# Swapping side chains on a nanobody against a WYL domain protein

The target is a WYL domain-containing protein from Pirellulaceae: MNRIKSSQQASSRSHAISRVRQQVSKAMRDPDRWVIRITYRDADGVVTDRRVSPTRWKNDYLFRALCTGRGDHRQFDIRRIESIKLDNAADVLMHEGVIKK

The starting nanobody, numbered sequentially along its chain: EVQLQASGGGLVQPGGSLRLSCAASGITLSDFVVSWYRQAPGKQREVVATILSRHITDYQDSVEGRFTISRDMAKNTVYLQMNSLKPEDTAVYFCNAVGLFDDDEEYWGQGTQVTVSS

The two are predicted to dock like this:
């Protein structure tokens, strides 16, 4: 059994990832109030800025989300998130409703 | 050969500032979760700050607002900016790197002493 890791440093990585997971989950539990704005580094190293509405977890790292600009669902890995911020979902809806010209 | 070289410790008065550096060779720190730990005499080593990515950081409650962890990708170096230092911040500080996608890959730096005293 390979258990040589220090519990503190395994805990620090897990804790930092758990904080990202908590922000994703907060938006998932209250999608009328929150979306997340993320910068995301894909497997090819390309970084994009996205606003997404998380819908469900697939496992501890992977979640699915509705991409607000494109209307499709995509899968994201929280380990690839470079920045995360909770944005007010109502502000996104207000922008779309106000910009009707 | 992988090395994490921690430096920047010293003696400082309460309220003062220090910047610790953790320079890496043999690995690229952007693929790692980097943490600063500290250990005061007679106490267990404790995590102080962690950087998961450029903008995703976590802090022990007692240092939040006073300490800032950051990363310079060009220098392959992680920093701990310590402001408003208090005597209780006195400890040996260590940097640690754990693989972001492979948590079996782990490295420790040598300690650097921080002493905050009148």

All structures and binding outcomes here are computer predictions, and none was measured in an experiment.

## 1. I to H at position 56

This CDR2 swap ranked far lower than the starting design, the first baseline. I56 had nestled against the target's V20, I81, E82 and S83, but with histidine the nanobody could not be placed reliably. A polar ring probably suited that partly greasy patch poorly.

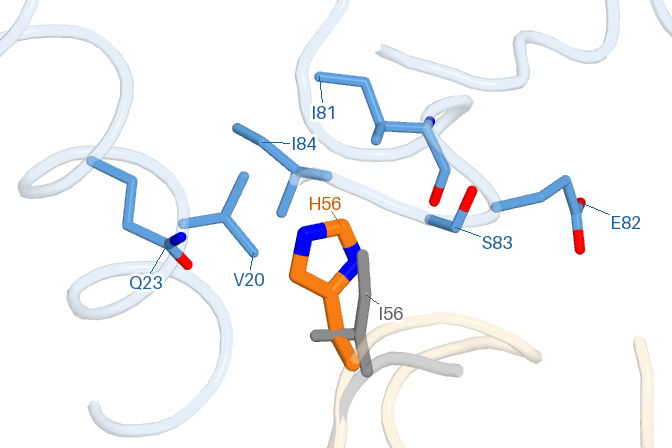
I to H at position 56, overlaid on the earlier pose near target V20, I81 and E82, with the old side chain gray, the new one orange and target residues blue. Only one of the repeated predictions is pictured each time, with dashes for its possible hydrogen bonds; a bond that most other predictions lack is treated as absent in the text.

## 2. L to F at position 52

Phenylalanine here was predicted to weaken binding sharply. L52, in CDR2, had rested on A16 and I17 of a target helix, and the variant found no convincing pose. The rigid ring may have been too bulky.

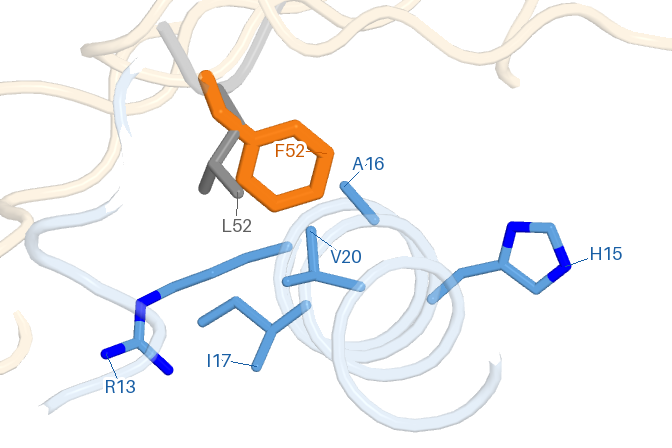
L to F at position 52, overlaid on the earlier pose near target A16, I17 and V20.

## 3. D to E at position 31, V to L at position 33

These CDR1 swaps ranked far lower. D31 had only grazed the target's R41, while V33 lay against target R13. Both side chains grew longer, so crowding is plausible, but the pose became uncertain and neither swap can be singled out.

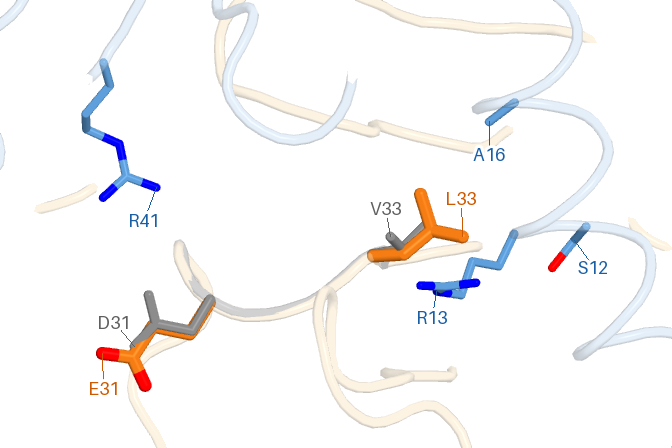
D to E at position 31 and V to L at position 33, overlaid on the earlier pose near target R13 and R41.

## 4. D to P at position 103

Proline in CDR3 was predicted to strengthen binding, and this variant became the baseline. D103 had formed salt bridges with the target's K5 and R13, whereas P103 simply leaned on R13. The contacts alone do not explain the gain, though proline may have steadied the loop.

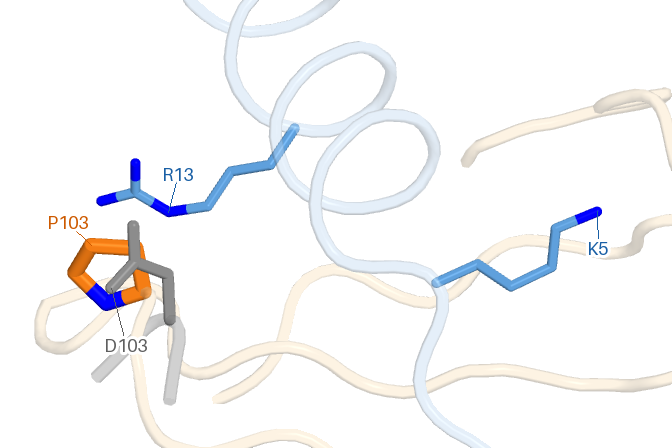
D to P at position 103, beside target K5 and R13.

## 5. V to Y at position 98

The variant ranked far below the new baseline. V98, in CDR3, had fitted against the target's Q9 and R13. Tyrosine left no dependable pose, suggesting too little room for a large ring.

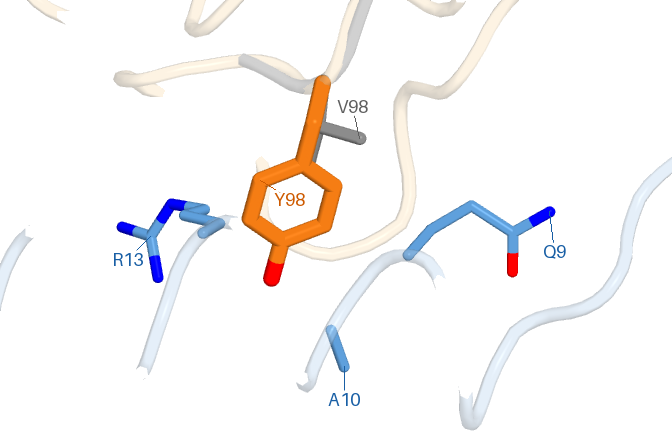
V to Y at position 98, overlaid on the earlier pose near target Q9 and R13.

## 6. F to Y at position 101, P to D at position 103

Together these were predicted to weaken binding. F101 had touched the target's R79 and R80, and tyrosine kept only R79. Aspartate regained its salt bridge to target R13 but undid the earlier favorable swap, which could itself account for the drop.

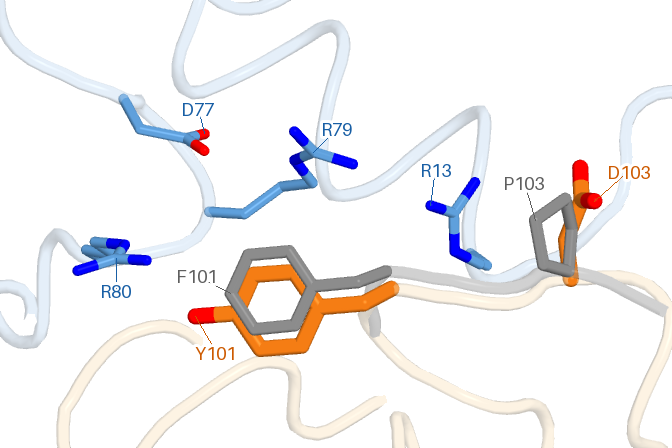
F to Y at position 101 and P to D at position 103, beside target R13, R79 and R80.

## 7. S to G at position 53, D to I at position 58

This CDR2 pair ranked higher, and both swaps joined the baseline. Glycine gave up serine's hydrogen bonds to the target backbone at I81 and E82. Isoleucine traded a hydrogen bond to target H15 and a salt bridge to R19 for packing across H15, A16 and R19.

The nanobody's R54 also gained a salt bridge to target E82 while losing a backbone hydrogen bond to it, and its Y37 lost contacts with target Q8 and Q9. Nonpolar cover for the helix may have helped, as may glycine's flexibility, but their effects cannot be separated.

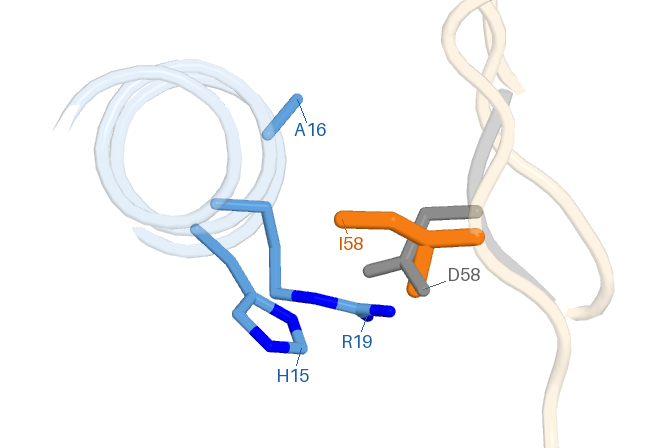
D to I at position 58, beside target H15, A16 and R19.

## 8. P to V at position 103

Predicted binding was about unchanged, so proline stayed. Valine lay against the target's R13 just as proline had, and the nanobody's S30 and D31 picked up contacts with target R41. Proline's ring was apparently dispensable if another compact, nonpolar residue took its place.

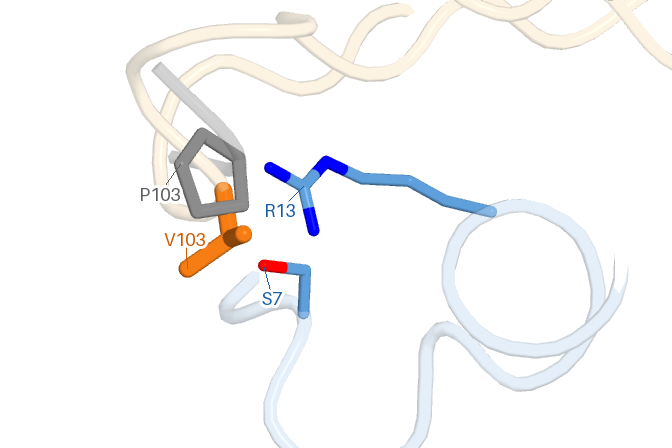
P to V at position 103, beside target S7 and R13.

## 9. F to K at position 101, E to D at position 106

These swaps were predicted to weaken binding greatly. F101 had covered the target's R79 and R80, and E106 had touched its Q9; afterward, no clear pose emerged. Lysine could have been repelled by the arginines, although the shorter acid may also have mattered.

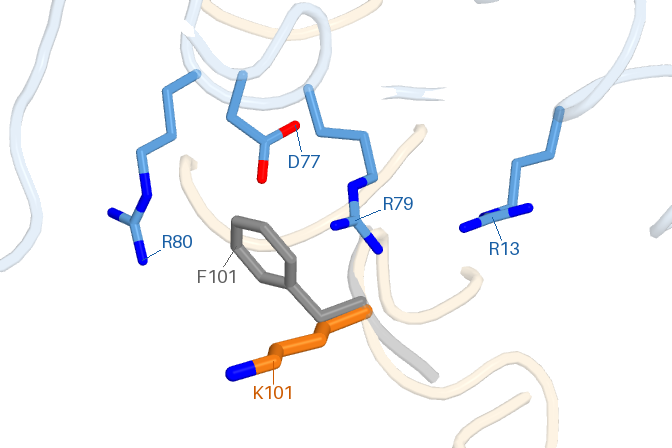
F to K at position 101, overlaid on the earlier pose near target R79 and R80.

## 10. I to M at position 58, D to W at position 104

The pair ranked about level with the baseline and was not kept. Methionine preserved the packing on the target's H15, A16 and R19. Tryptophan exchanged a salt bridge with target R3 for contact with K5. Either both swaps were tolerated or their effects canceled.

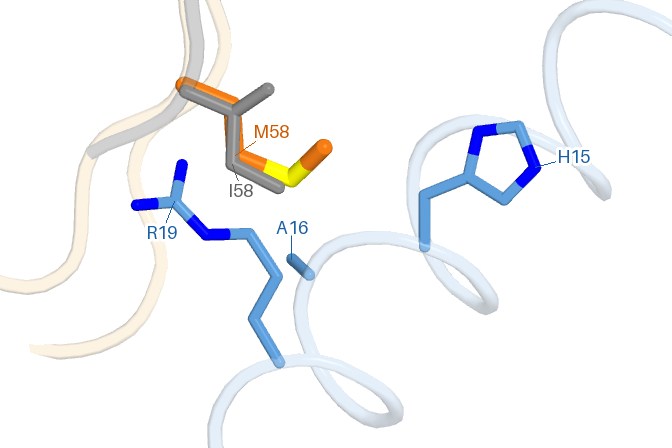
I to M at position 58, beside target H15, A16 and R19.

## 11. L to M at position 52

Methionine was predicted to strengthen binding and was carried forward. It held leucine's contacts with the target's A16 and I17 and also reached V20, while the nanobody's R54 gained a backbone hydrogen bond to target E82. A slender, flexible chain could probably extend into space that phenylalanine had been unable to use.

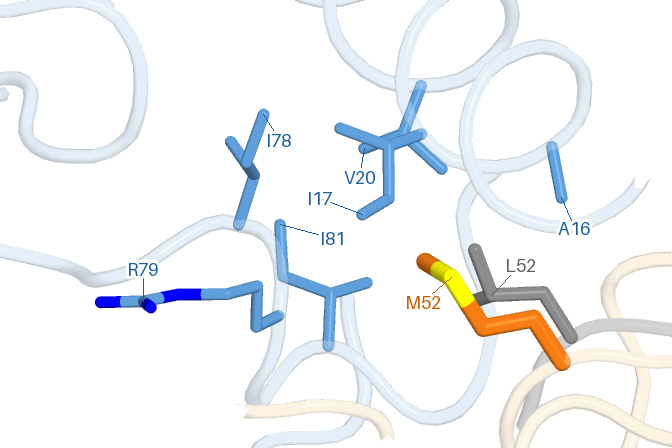
L to M at position 52, beside target A16, I17 and V20.

## 12. S to Q at position 35, I to Q at position 56

This variant ranked far lower. S35 had merely brushed the target's S12, whereas I56 sat among target V20, I81, E82 and S83. As with histidine, a polar residue at position 56 came with an unreliable pose, though both swaps could have contributed.

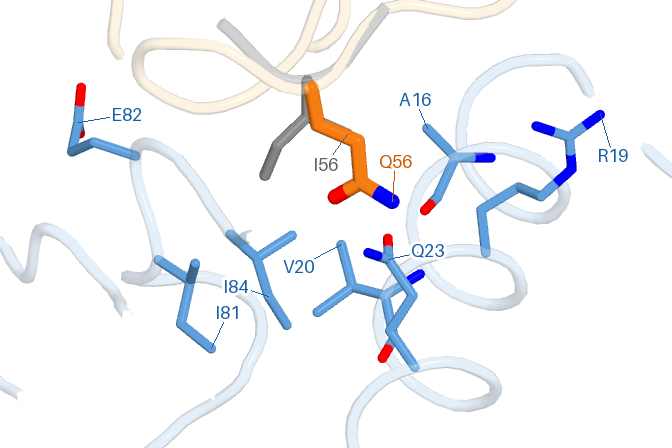
I to Q at position 56, overlaid on the earlier pose near target V20, I81 and E82.

## 13. S to Q at position 35

Alone, this swap ranked lower, though less severely. Glutamine pressed against the target's S12, where serine had made little contact, and perhaps crowded it. The milder loss suggests that replacing I56 added to the previous variant's fall.

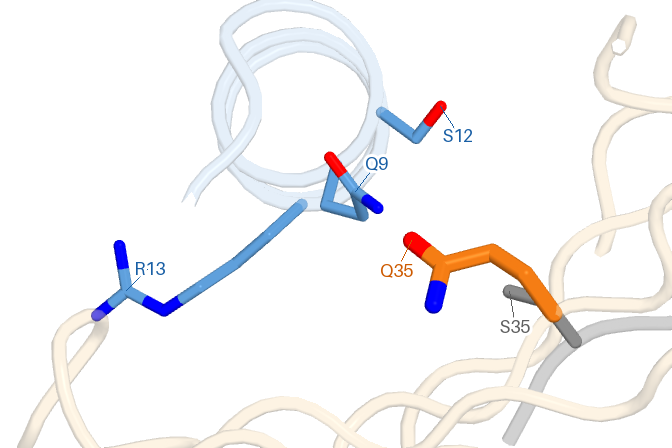
S to Q at position 35, beside target Q9, S12 and R13.

## 14. G to Y at position 53

Predicted binding weakened greatly. Tyrosine packed against the target's I81 and E82, which glycine had hardly touched, and hydrogen bonded to the backbone of target R79. However, the nanobody's R54 and H55 lost their backbone hydrogen bonds with E82. The ring likely pried CDR2 away from the target strand.

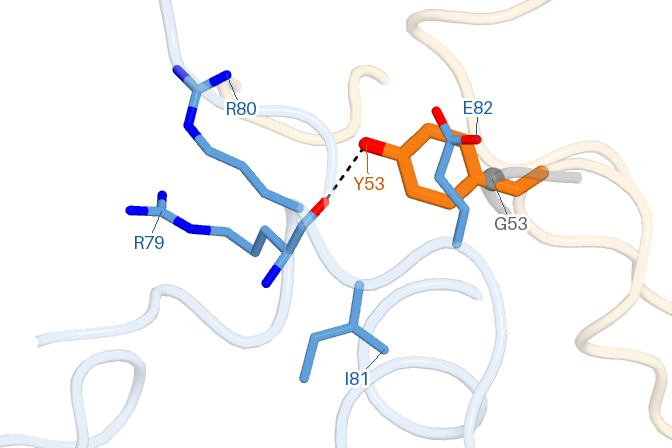
G to Y at position 53, beside target R79, I81 and E82.

## 15. T to H at position 50, F to W at position 101

The combination ranked far lower. T50 had skimmed the target's S12 and A16, while histidine packed against S12 and H15 and hydrogen bonded to the latter. Tryptophan kept target R79 and R80 and added D77. These richer contacts do not explain the loss.

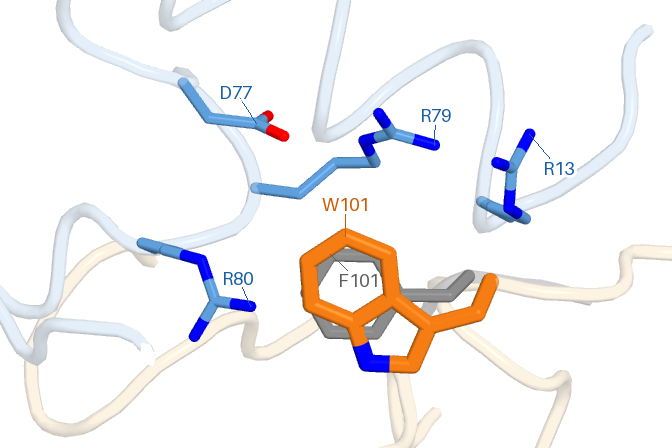
F to W at position 101, beside target D77, R79 and R80.

## 16. S to Y at position 35, T to S at position 50

A large weakening of binding was predicted. Tyrosine went beyond serine's faint contact with the target's S12 to engage both S12 and R13, while S50 made no lasting contact. The pose shifted, and target R13 lost its packing with the nanobody's V33 and its hydrogen bonds to the G99 and L100 backbone. Bulk at position 35 is a plausible, unproven cause.

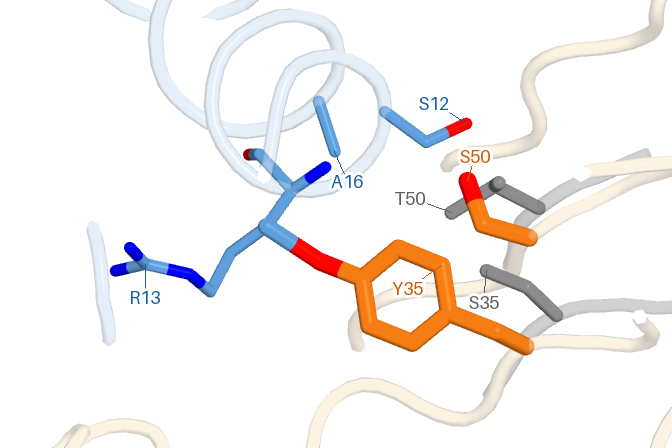
S to Y at position 35 and T to S at position 50, beside target S12, R13 and A16.

## 17. R to K at position 54

The ranking hardly moved, and arginine stayed. Lysine lost the salt bridge and packing with the target's E82 but retained the backbone hydrogen bonds. The main chain therefore seemed to matter more here than the side chain.

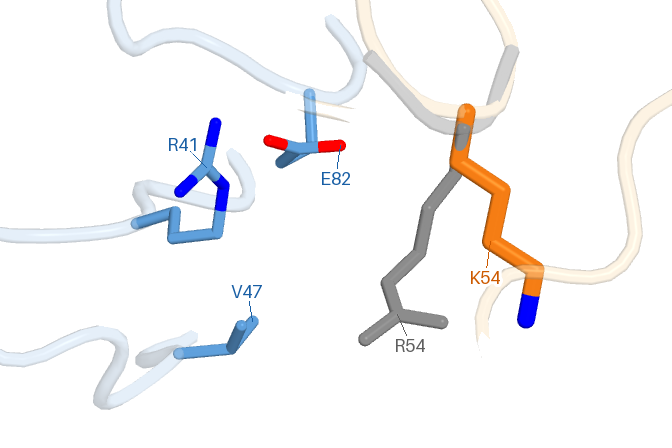
R to K at position 54, beside target R41, V47 and E82.

## 18. G to Q at position 53

Glutamine ranked far below the baseline. Glycine had sat lightly beside the target's I81 and E82, and its replacement gave no trustworthy pose. Together with the tyrosine result, this points to a spot with little room for a side chain.

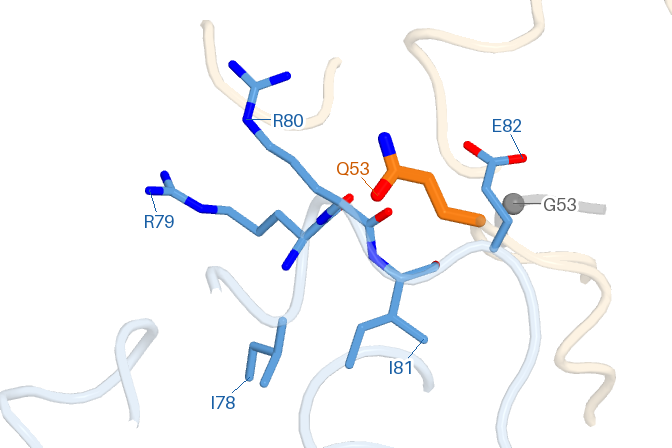
G to Q at position 53, overlaid on the earlier pose near target I81 and E82.

## 19. T to L at position 50, L to E at position 100

These swaps were predicted to weaken binding severely. T50 had been just in reach of the target's S12 and A16, while L100 lay on target R79 and bonded to R13 through its backbone. The variant could not be placed with confidence. Crowding at position 50 or lost nonpolar packing at position 100 could be responsible.

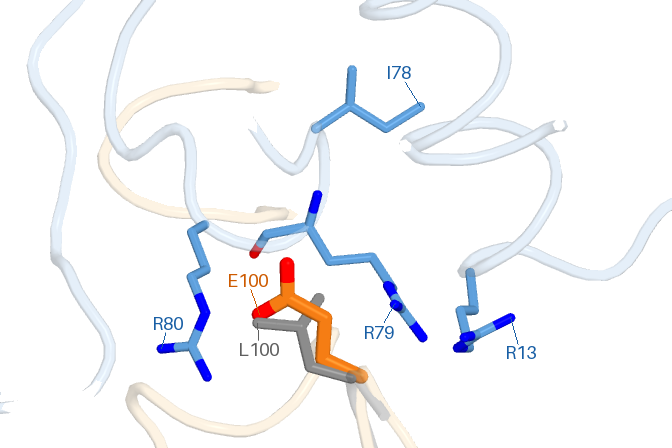
L to E at position 100, overlaid on the earlier pose near target R13 and R79.

## What this target wants from a binder

The best design was variant 11, which ranked far higher than the start and had a confidently predicted interface. It carried L to M at position 52, S to G at position 53, D to I at position 58 and D to P at position 103.

Its sequence: EVQLQASGGGLVQPGGSLRLSCAASGITLSDFVVSWYRQAPGKQREVVATIMGRHITIYQDSVEGRFTISRDMAKNTVYLQMNSLKPEDTAVYFCNAVGLFDPDEEYWGQGTQVTVSS

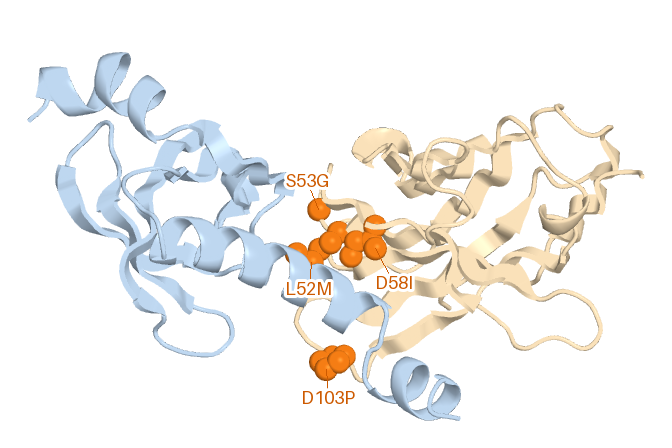
The final complex, with the target pale blue, the nanobody pale orange and side chains that differ from the start as orange spheres.

In CDR2, the predictions favored nonpolar, nonaromatic side chains against the target helix from H15 to V20: methionine at 52, isoleucine at 56, and isoleucine or possibly methionine at 58. They also favored a tiny residue at 53, which probably let the backbone of R54 and H55 pair with target E82.

CDR3 carried most of the remaining interface. Target R13 was held by the nanobody's V98, the G99 and L100 backbone, and proline or valine at 103, with help from V33 in CDR1. L100 lay on target R79, and F101 spanned R79 and R80. No variant replacing either ranked higher, though each included a second swap.

The predictions disfavored polar residues at 56, aromatic rings at 52 and 98, and added bulk at 35, 53 and perhaps 50. Extra contacts and salt bridges were unreliable guides, and positions that scarcely met the target often fared best when they stayed small.